Designing a minibinder against a UspA family protein

The target is a nucleotide-binding universal stress UspA family protein from Sphaerisporangium rubeum.

Target sequence: MIAVGVDGSDAAEAALLWAAREAYQRGGVLLVLHAWNRHLRPPAPYAPVPGPDDEHRAGMRLLERSVDMVGAGFPGLPVRTVLSGLRPEQALTGVTGADLLVLGSAAQQPGDGRLGAVLLACLRWPPCPVVVVQTPACTSPAGGSSAHGSATRARRRGIRVH

Starting binder sequence: QRRRRRRFRIRIYPRDDRGGERAEEFEVDDGDDAIDLLEEFIEMARQAREFNPDEDLIVVLIIPPQ

Predicted structure:
């Protein structure tokens, strides 16, 4: 079983597809994990704070999109999902039964190489071997703020689906 | 003072997510050293992409002791 953590970022998407390809090549199962309880404070004092039900629903939709993406690229790959109410650090370091834990790089902020707190925790207390997948933030070169939209160019250098 | 311990093994795949055959491997004493090495490698790869834009994916495998 190969486990991957997803959070809706481009780096997590790259990690998802890498993990799916690896599980497919091994004839194994992919576990897609999202920990929805990741916000401690709102981004701004005047911004609405998402409620637990809102975060849970958003997490469900993220997992649905992740499953759809994997199914499109890797037909027949067994995929399981976990939507965890634990904090991301606890959910990921507590994974059991995985041969690999796959995570996207903290380089979601291109150009500084710093690792995020979740990834640092998984590297300090790894439950199994950890794979870090880093990609440049170039999945959407069209420059749009489009919510649908990173599909203006579907080419992924170095990643081959199908 | 350092103790003799089983080490983290860090395997870096230079250009290809197929893994395994051309990976460079390093050993470090603990997870903090593994983090430092990973951050250094990510920065080096970012700089290399400025000169060679074909480098667009980095895969690093971290194998804990045991």
């Amino acid at each position: 079983m190969i486990a991957v953590g997803v959070d809706g970022s481009d780096a997590a998407e790259a990690a998802l597809l890498w993990a799916a390809r690896e599980a497919y090549q091994r004839g194994g199962v992919l576990l897609v994990l999202h920990a929805w309880n990741r916000h401690l404070r709102p981004p701004a004092p005047y911004a609405p704070v998402p409620g637990p039900d809102d975060e849970h629903r958003a997490g469900m939709r993220l997992l649905e999109r992740s499953v759809d993406m994997v199914g499109a690229g890797f037909p027949g790959l067994p995929v399981r999902t976990v939507l965890s109410g634990l904090r991301p650090e606890q959910a990921l370091t507590g994974v059991t039964g995985a041969d690999l834990l796959v995570l996207g790089s903290a380089a979601q902020q291109p150009g500084d190489g710093r690792l995020g707190a979740v990834l640092l925790a998984c590297l300090r207390w790894p439950p199994c071997p950890v794979v870090v997948v880093q990609t440049p933030a170039c999945t959407s070169p069209a420059g749009g703020s489009s919510a649908h939209g990173s599909a203006t160019r579907a080419r992924r250098r170095g990643i081959r689906v199908h | 003072q350092r103790r003799r311990r089983r080490r983290f093994r860090i395997r870096i795949y230079p250009r290809d997510d197929r893994g395994g055959e051309r990976a460079e491997e390093f050993e470090v004493d603990d997870g903090d050293d593994a983090i430092d090495l990973l951050e250094e490698f990510i920065e080096m790869a970012r700089q290399a992409r400025e000169f060679n834009p074909d480098e667009d994916l980095i895969v690093v495998l971290i194998i804990p002791p045991q």

Every structure and outcome here is computed rather than measured.

Would changing the starting binder by G31E, I58V and P64E help or hurt its predicted interaction with the target?

Result: Hurt, and no dependable binding pose emerges. Originally, G31 grazes target L123, I58 pairs its backbone with target Q134, and P64 rests on target P126, C128 and P129. Charge beside these nonpolar patches may be unwelcome, but the changes cannot be separated. The starting design remains the baseline, meaning the best design so far.

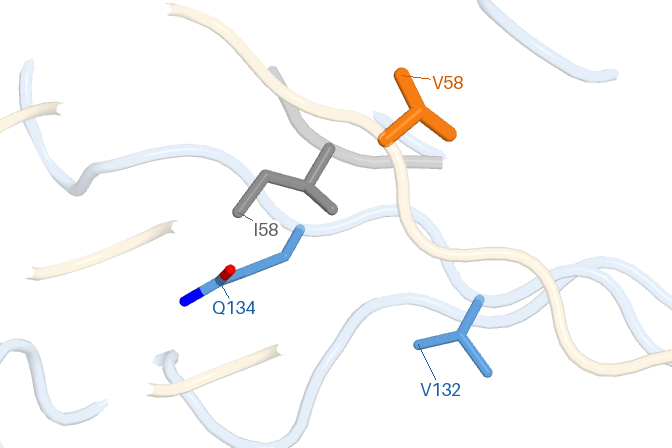
I58V overlaid near target V132 and Q134, with the old side chain gray, the new one orange and target residues blue. Here and below, any dashes link polar atoms that lie close in one sampled model; some don't hold up in repeat predictions, and the text doesn't count them.

Is I35R bad news for predicted binding?

Result: Yes, it's bad news, and the model cannot place the binder reliably. I35, on the binder's helix, lies against target L120, L123 and R124. Arginine probably fails because it brings charge to a greasy patch beside another arginine.

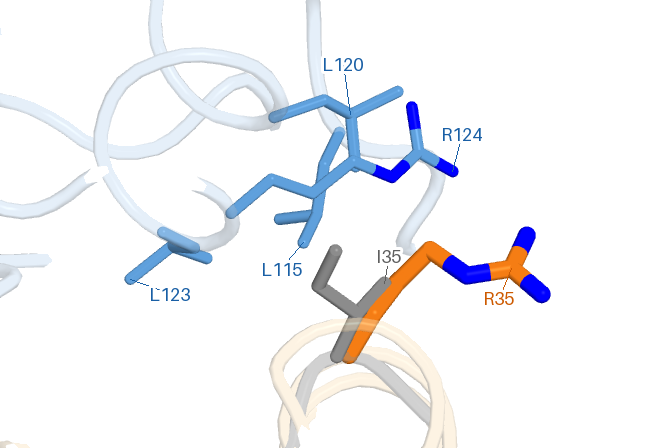
I35R overlaid near target L115, L120, L123 and R124.

Is modelled binding better after L38P, P53A and D56F, or not?

Result: Not. It's worse, with no trustworthy pose. In the baseline, L38 meets target L115 and V132, D56 touches target P136, and P53 has no lasting partner. A helix-breaking proline at 38 is the natural suspect, though it is not tested alone.

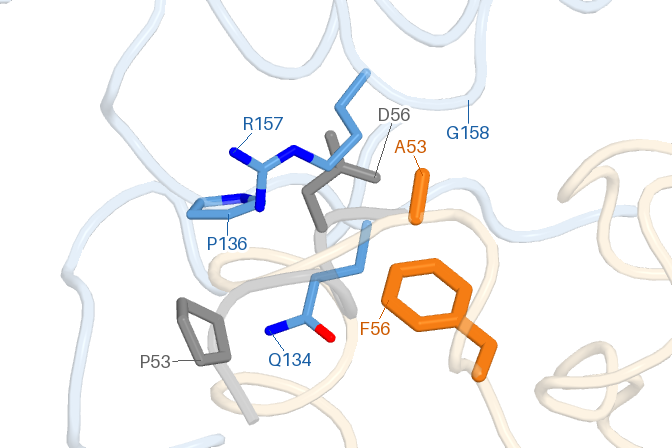
D56F and P53A overlaid near target Q134, P136, R157 and G158.

Would I42L, L57M and P64N help or hurt the computed interaction?

Result: Hurt, leaving the binder's placement uncertain. Baseline I42 contacts target Q134, and L57 contacts target T135. Both receive mild substitutions, so losing the P64 ring against target P126, C128 and P129 may matter more.

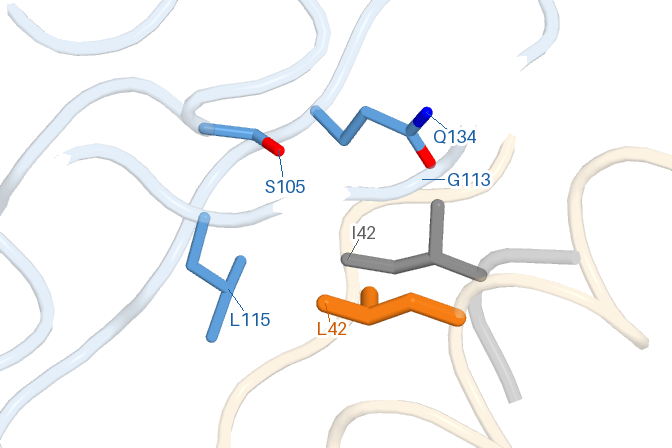
I42L overlaid near target S105, G113, L115 and Q134.

May I ask whether I62V is bad news for predicted binding?

Result: No, neither good nor bad. Like isoleucine, valine at this strand position touches target L123 and shares a backbone hydrogen bond with target V130. The baseline keeps I62.

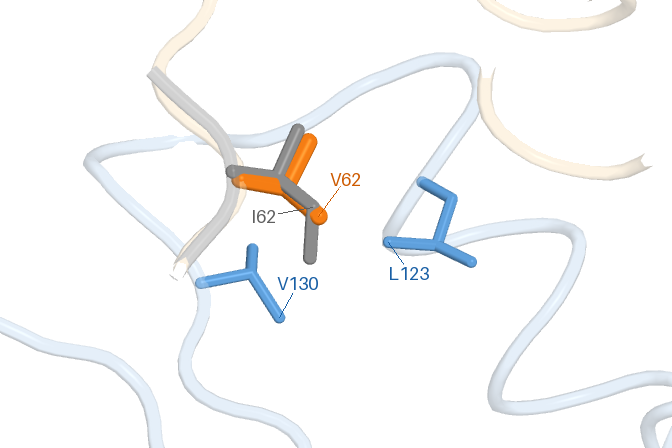
I62V overlaid near target L123 and V130.

Is predicted binding better after L38M, R49F, D56R and L57E?

Result: Better, yes, by a wide margin. M38 keeps leucine's partners, target L115 and V132, and adds L123 and Q134. Where R49 met only target P136, F49 covers Q134, T135 and P136. R56 merely brushes that stretch, giving up the firmer contact of D56 with P136, and position 57 moves from target T135 to V133.

Elsewhere, binder F8 gains target P126, and I35 and I42 gain target L115. E39 loses its hydrogen bond to the L115 backbone, and I42 leaves Q134. Flexible methionine and a broad aromatic ring plausibly fill the interface better, but the credit belongs to the group. All four changes enter the baseline.

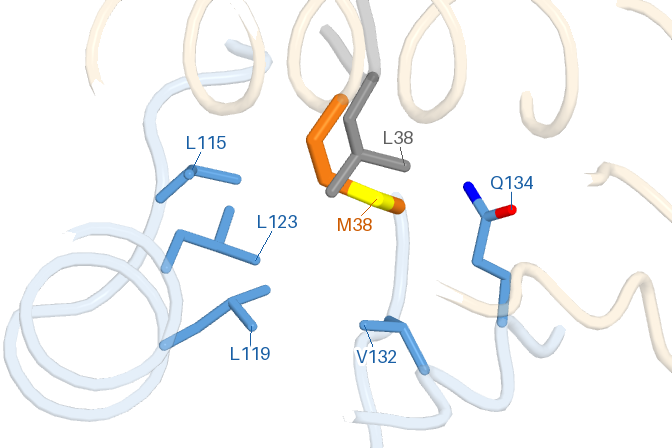
L38M beside target L115, L119, L123, V132 and Q134.

Would A45Y, V60L and I62L help or hurt in the model?

Result: Hurt, and the binder shifts. A45 sat against target Q134, whereas Y45 hydrogen-bonds to target S150. Positions 60 and 62 keep their backbone bonds to target V132 and V130, but L62 lacks isoleucine's packing against V130. Binder L61 gains target P129 and V131, while F8 loses P126 and I35 loses L115 and L120. The bulky tyrosine or the reshaped strand side chains may be displacing the helix.

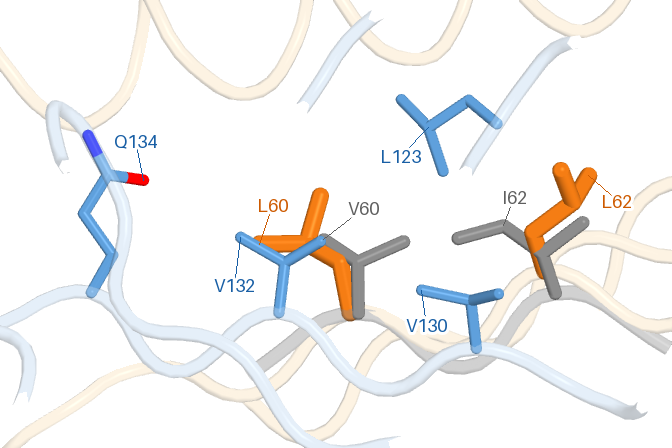
I62L and V60L overlaid near target L123, V130, V132 and Q134.

Are E39L, R46K and L61F bad news for expected binding?

Result: Yes, very bad news, with no credible pose. Baseline E39 lies along target R114 and L115, and R46 along A107, Q109 and P110 of the same target loop. L61 only skims target L100 and P129 to V131. The loop may prefer the original polar side chains, or phenylalanine may crowd the strand.

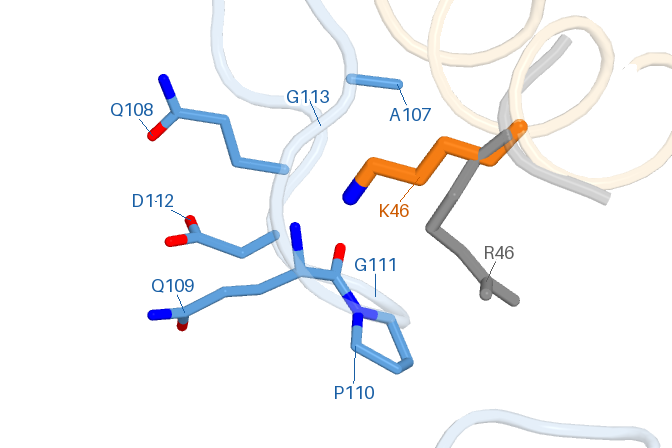
R46K overlaid near the target loop from A107 to G113.

Is computed binding better after D16N, or not?

Result: Not better; essentially unchanged. Binder D16 forms a salt bridge with target R21, while neutral asparagine finds no regular partner. This loop charge pair seems to contribute little. D16 stays.

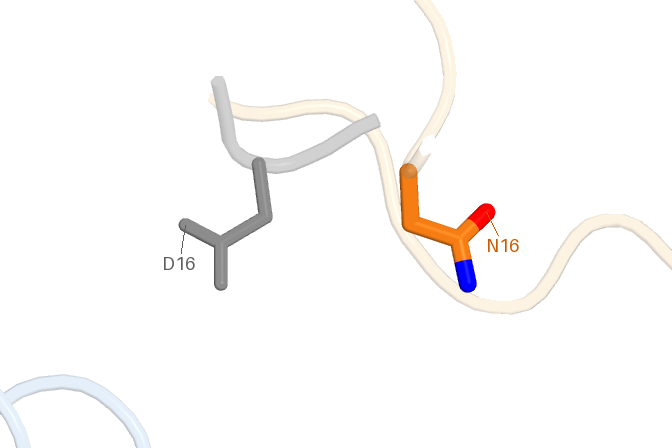
D16N overlaid, with no target residue close enough to draw.

Would F8A help or hurt the predicted interaction?

Result: Hurt, severely, and the model no longer settles on a pose. F8, in the binder's first strand, leans on target P126. That contact alone hardly explains so large an effect, so the ring may also support the binder's own fold.

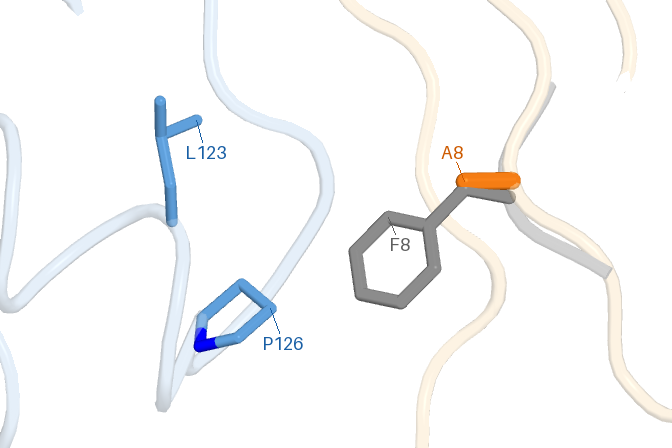
F8A overlaid near target L123 and P126.

Do F8L, F41L, F49H and E50D spell bad news for modelled binding?

Result: Yes, very bad news, and no reliable complex forms. The baseline has F8 on target P126, F49 across target Q134 to P136, F41 just reaching Q134, and E50 without a steady partner. Replacing three phenylalanines with smaller or more polar residues probably costs packing, although no single change can be blamed.

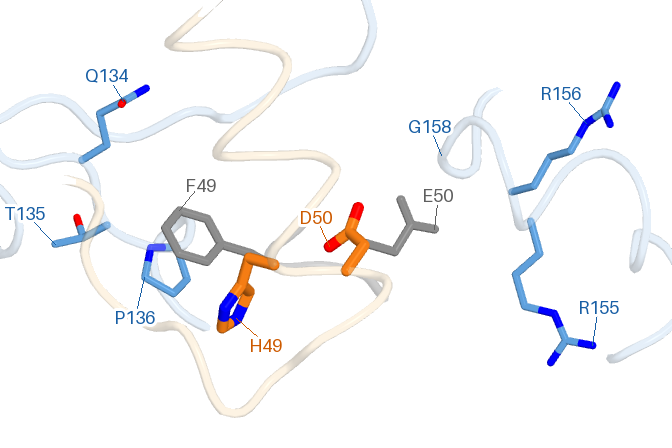
F49H and E50D overlaid near target Q134 to P136, R155, R156 and G158.

Is predicted binding better after I62V on the present baseline?

Result: Not. It's worse, and the pose moves. In this baseline, I62 packs against target V130 as well as L123. Valine keeps L123 and the backbone bond but loses the V130 packing, as leucine did. That may be why a once harmless change now has a cost.

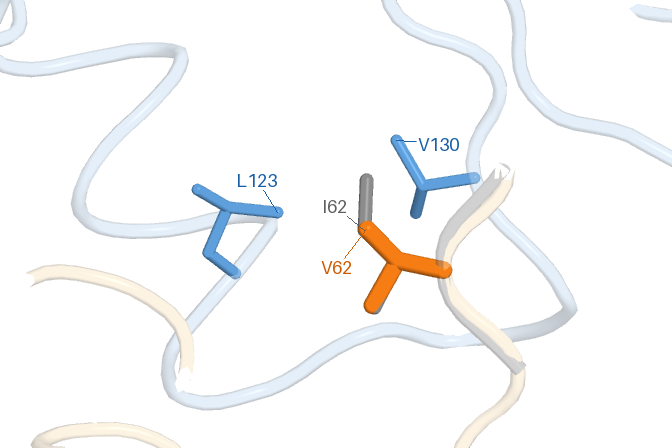
I62V overlaid on the later design, near target L123 and V130.

Would I42K help or hurt the computed interaction?

Result: Help. I42 lay against target A107, G113 and L115. K42 keeps G113 and hydrogen-bonds to the backbone of target R114, while its own backbone bonds to target Q134. Binder I35 loses touch with L115. Lysine likely suits this loop because its long chain can pack while its amine reaches an exposed carbonyl. K42 joins the baseline.

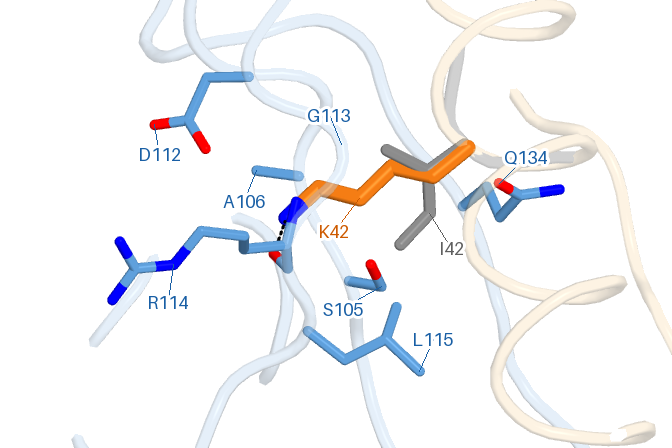
I42K beside target S105, A106, D112 to L115 and Q134.

Are E39Y, E57Y and P64L bad news for predicted binding?

Result: Yes, very bad news, and the pose becomes unreliable. Baseline E39 follows target G113 to L115, E57 touches target V133, and P64 sits on target P126, C128 and P129. The larger replacements may not fit. Glutamate, asparagine and leucine at 64 have all fared poorly, suggesting that proline's shape matters, though each came with other changes.

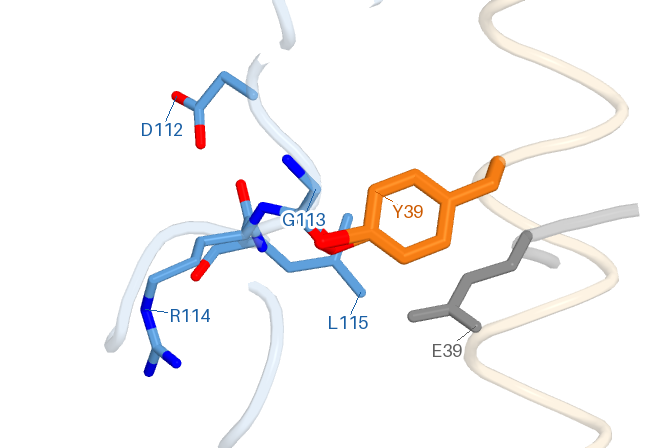
E39Y overlaid near target D112, G113, R114 and L115.

Is expected binding better after G19H, or not?

Result: Not better; about the same. Neither glycine nor histidine in this binder loop holds a contact with the target. The baseline keeps G19.

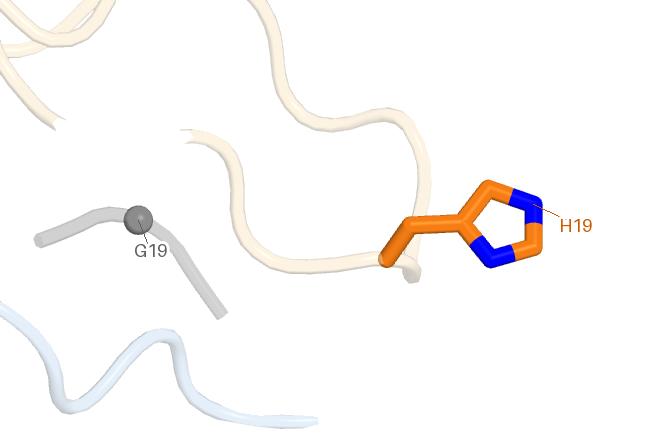
G19H overlaid, with no target residue near enough to draw.

Would G19H together with G31V and V59I help or hurt the modelled interaction?

Result: Help, with a shift in pose. H19 still has no stable partner. Where G31 scarcely reached target L123, V31 nestles against L123 and R124. I59 retains valine's contact with target W18 and adds V133. Since G19H alone did little, the added nonpolar bulk at 31, 59 or both is the likelier cause.

Binder R18 also gains a salt bridge with target E22, and the F41 backbone bonds to target Q134. Against that, binder R15 approaches the like-charged target R21, F8 leaves P126, and M38 leaves L123 and Q134. All three changes are carried forward.

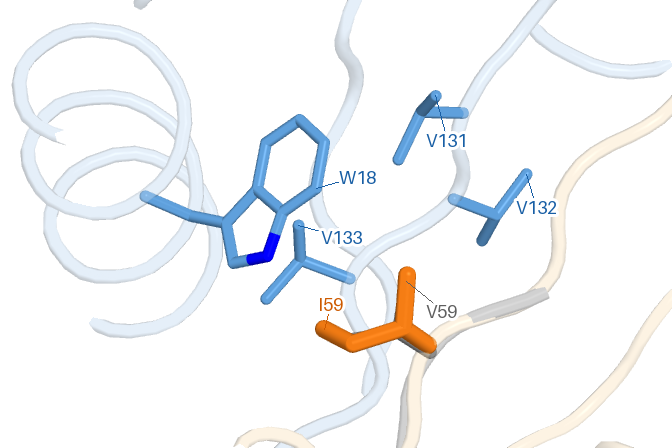
V59I beside target W18, V131, V132 and V133.

Are Y13V, R18L, E39Q and K42E bad news for predicted binding?

Result: Yes, very bad news, and the binder moves. V13 loses tyrosine's faint touch on target W18, and L18 trades the E22 salt bridge for packing on W18. Q39 keeps target G113 and L115 and bonds to the G113 backbone, but loses R114. E42 gives up target A107, G113 and the R114 backbone bond for L115 and a bond to S105.

Binder R46 gains target Q108, F49 gains A107, and R15 moves away from R21, while F41 loses its Q134 bond. Glutamate cannot donate a hydrogen bond to a carbonyl as lysine can, which may explain part of the decline.

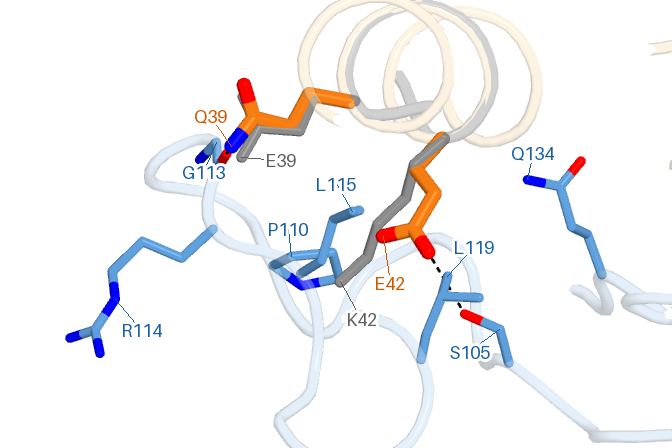
K42E and E39Q overlaid near target S105, P110, G113 to L115, L119 and Q134.

Which design comes out best? It carries G19H, G31V, L38M, I42K, R49F, D56R, L57E and V59I. Its interface is confidently modelled, and it is predicted to bind far better than the starting design.

Final binder sequence: QRRRRRRFRIRIYPRDDRHGERAEEFEVDDVDDAIDLMEEFKEMARQAFEFNPDEREIIVLIIPPQ

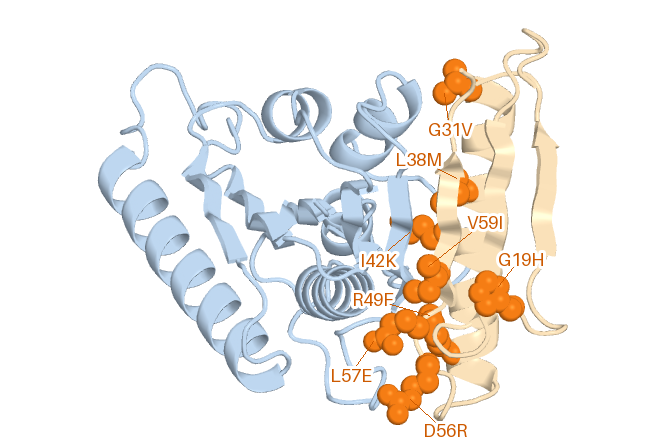
The final complex, with the target pale blue, the binder pale orange and side chains that differ from the start as orange spheres.

So what does this target want? The predictions favor a binder strand whose I58, V60 and I62 pair by backbone with target Q134, V132 and V130. Isoleucine fits best at 62, I59 reaches target W18 and V133, and P64 covers target P126, C128 and P129.

On the binder's helix, they favor nonpolar V31, I35 and M38 against target L115, L120, L123 and V132, with D32 pairing with target R124. Long polar side chains, E39, K42 and R46, suit the target loop from A107 to L115, particularly lysine bonding to its backbone. Small A45 and aromatic F49 lie along target Q134 to P136. Binder F8 is worth keeping even without a direct contact, while positions 16 and 19 look more forgiving.

The clearest things to avoid, by these predictions, are arginine at 35, alanine at 8 and valine at 62 once the interface has tightened. Proline within the helix, tyrosine at 45, glutamate at 42 and replacing E39 or P64 also look unfavorable, though that evidence comes only from combined changes.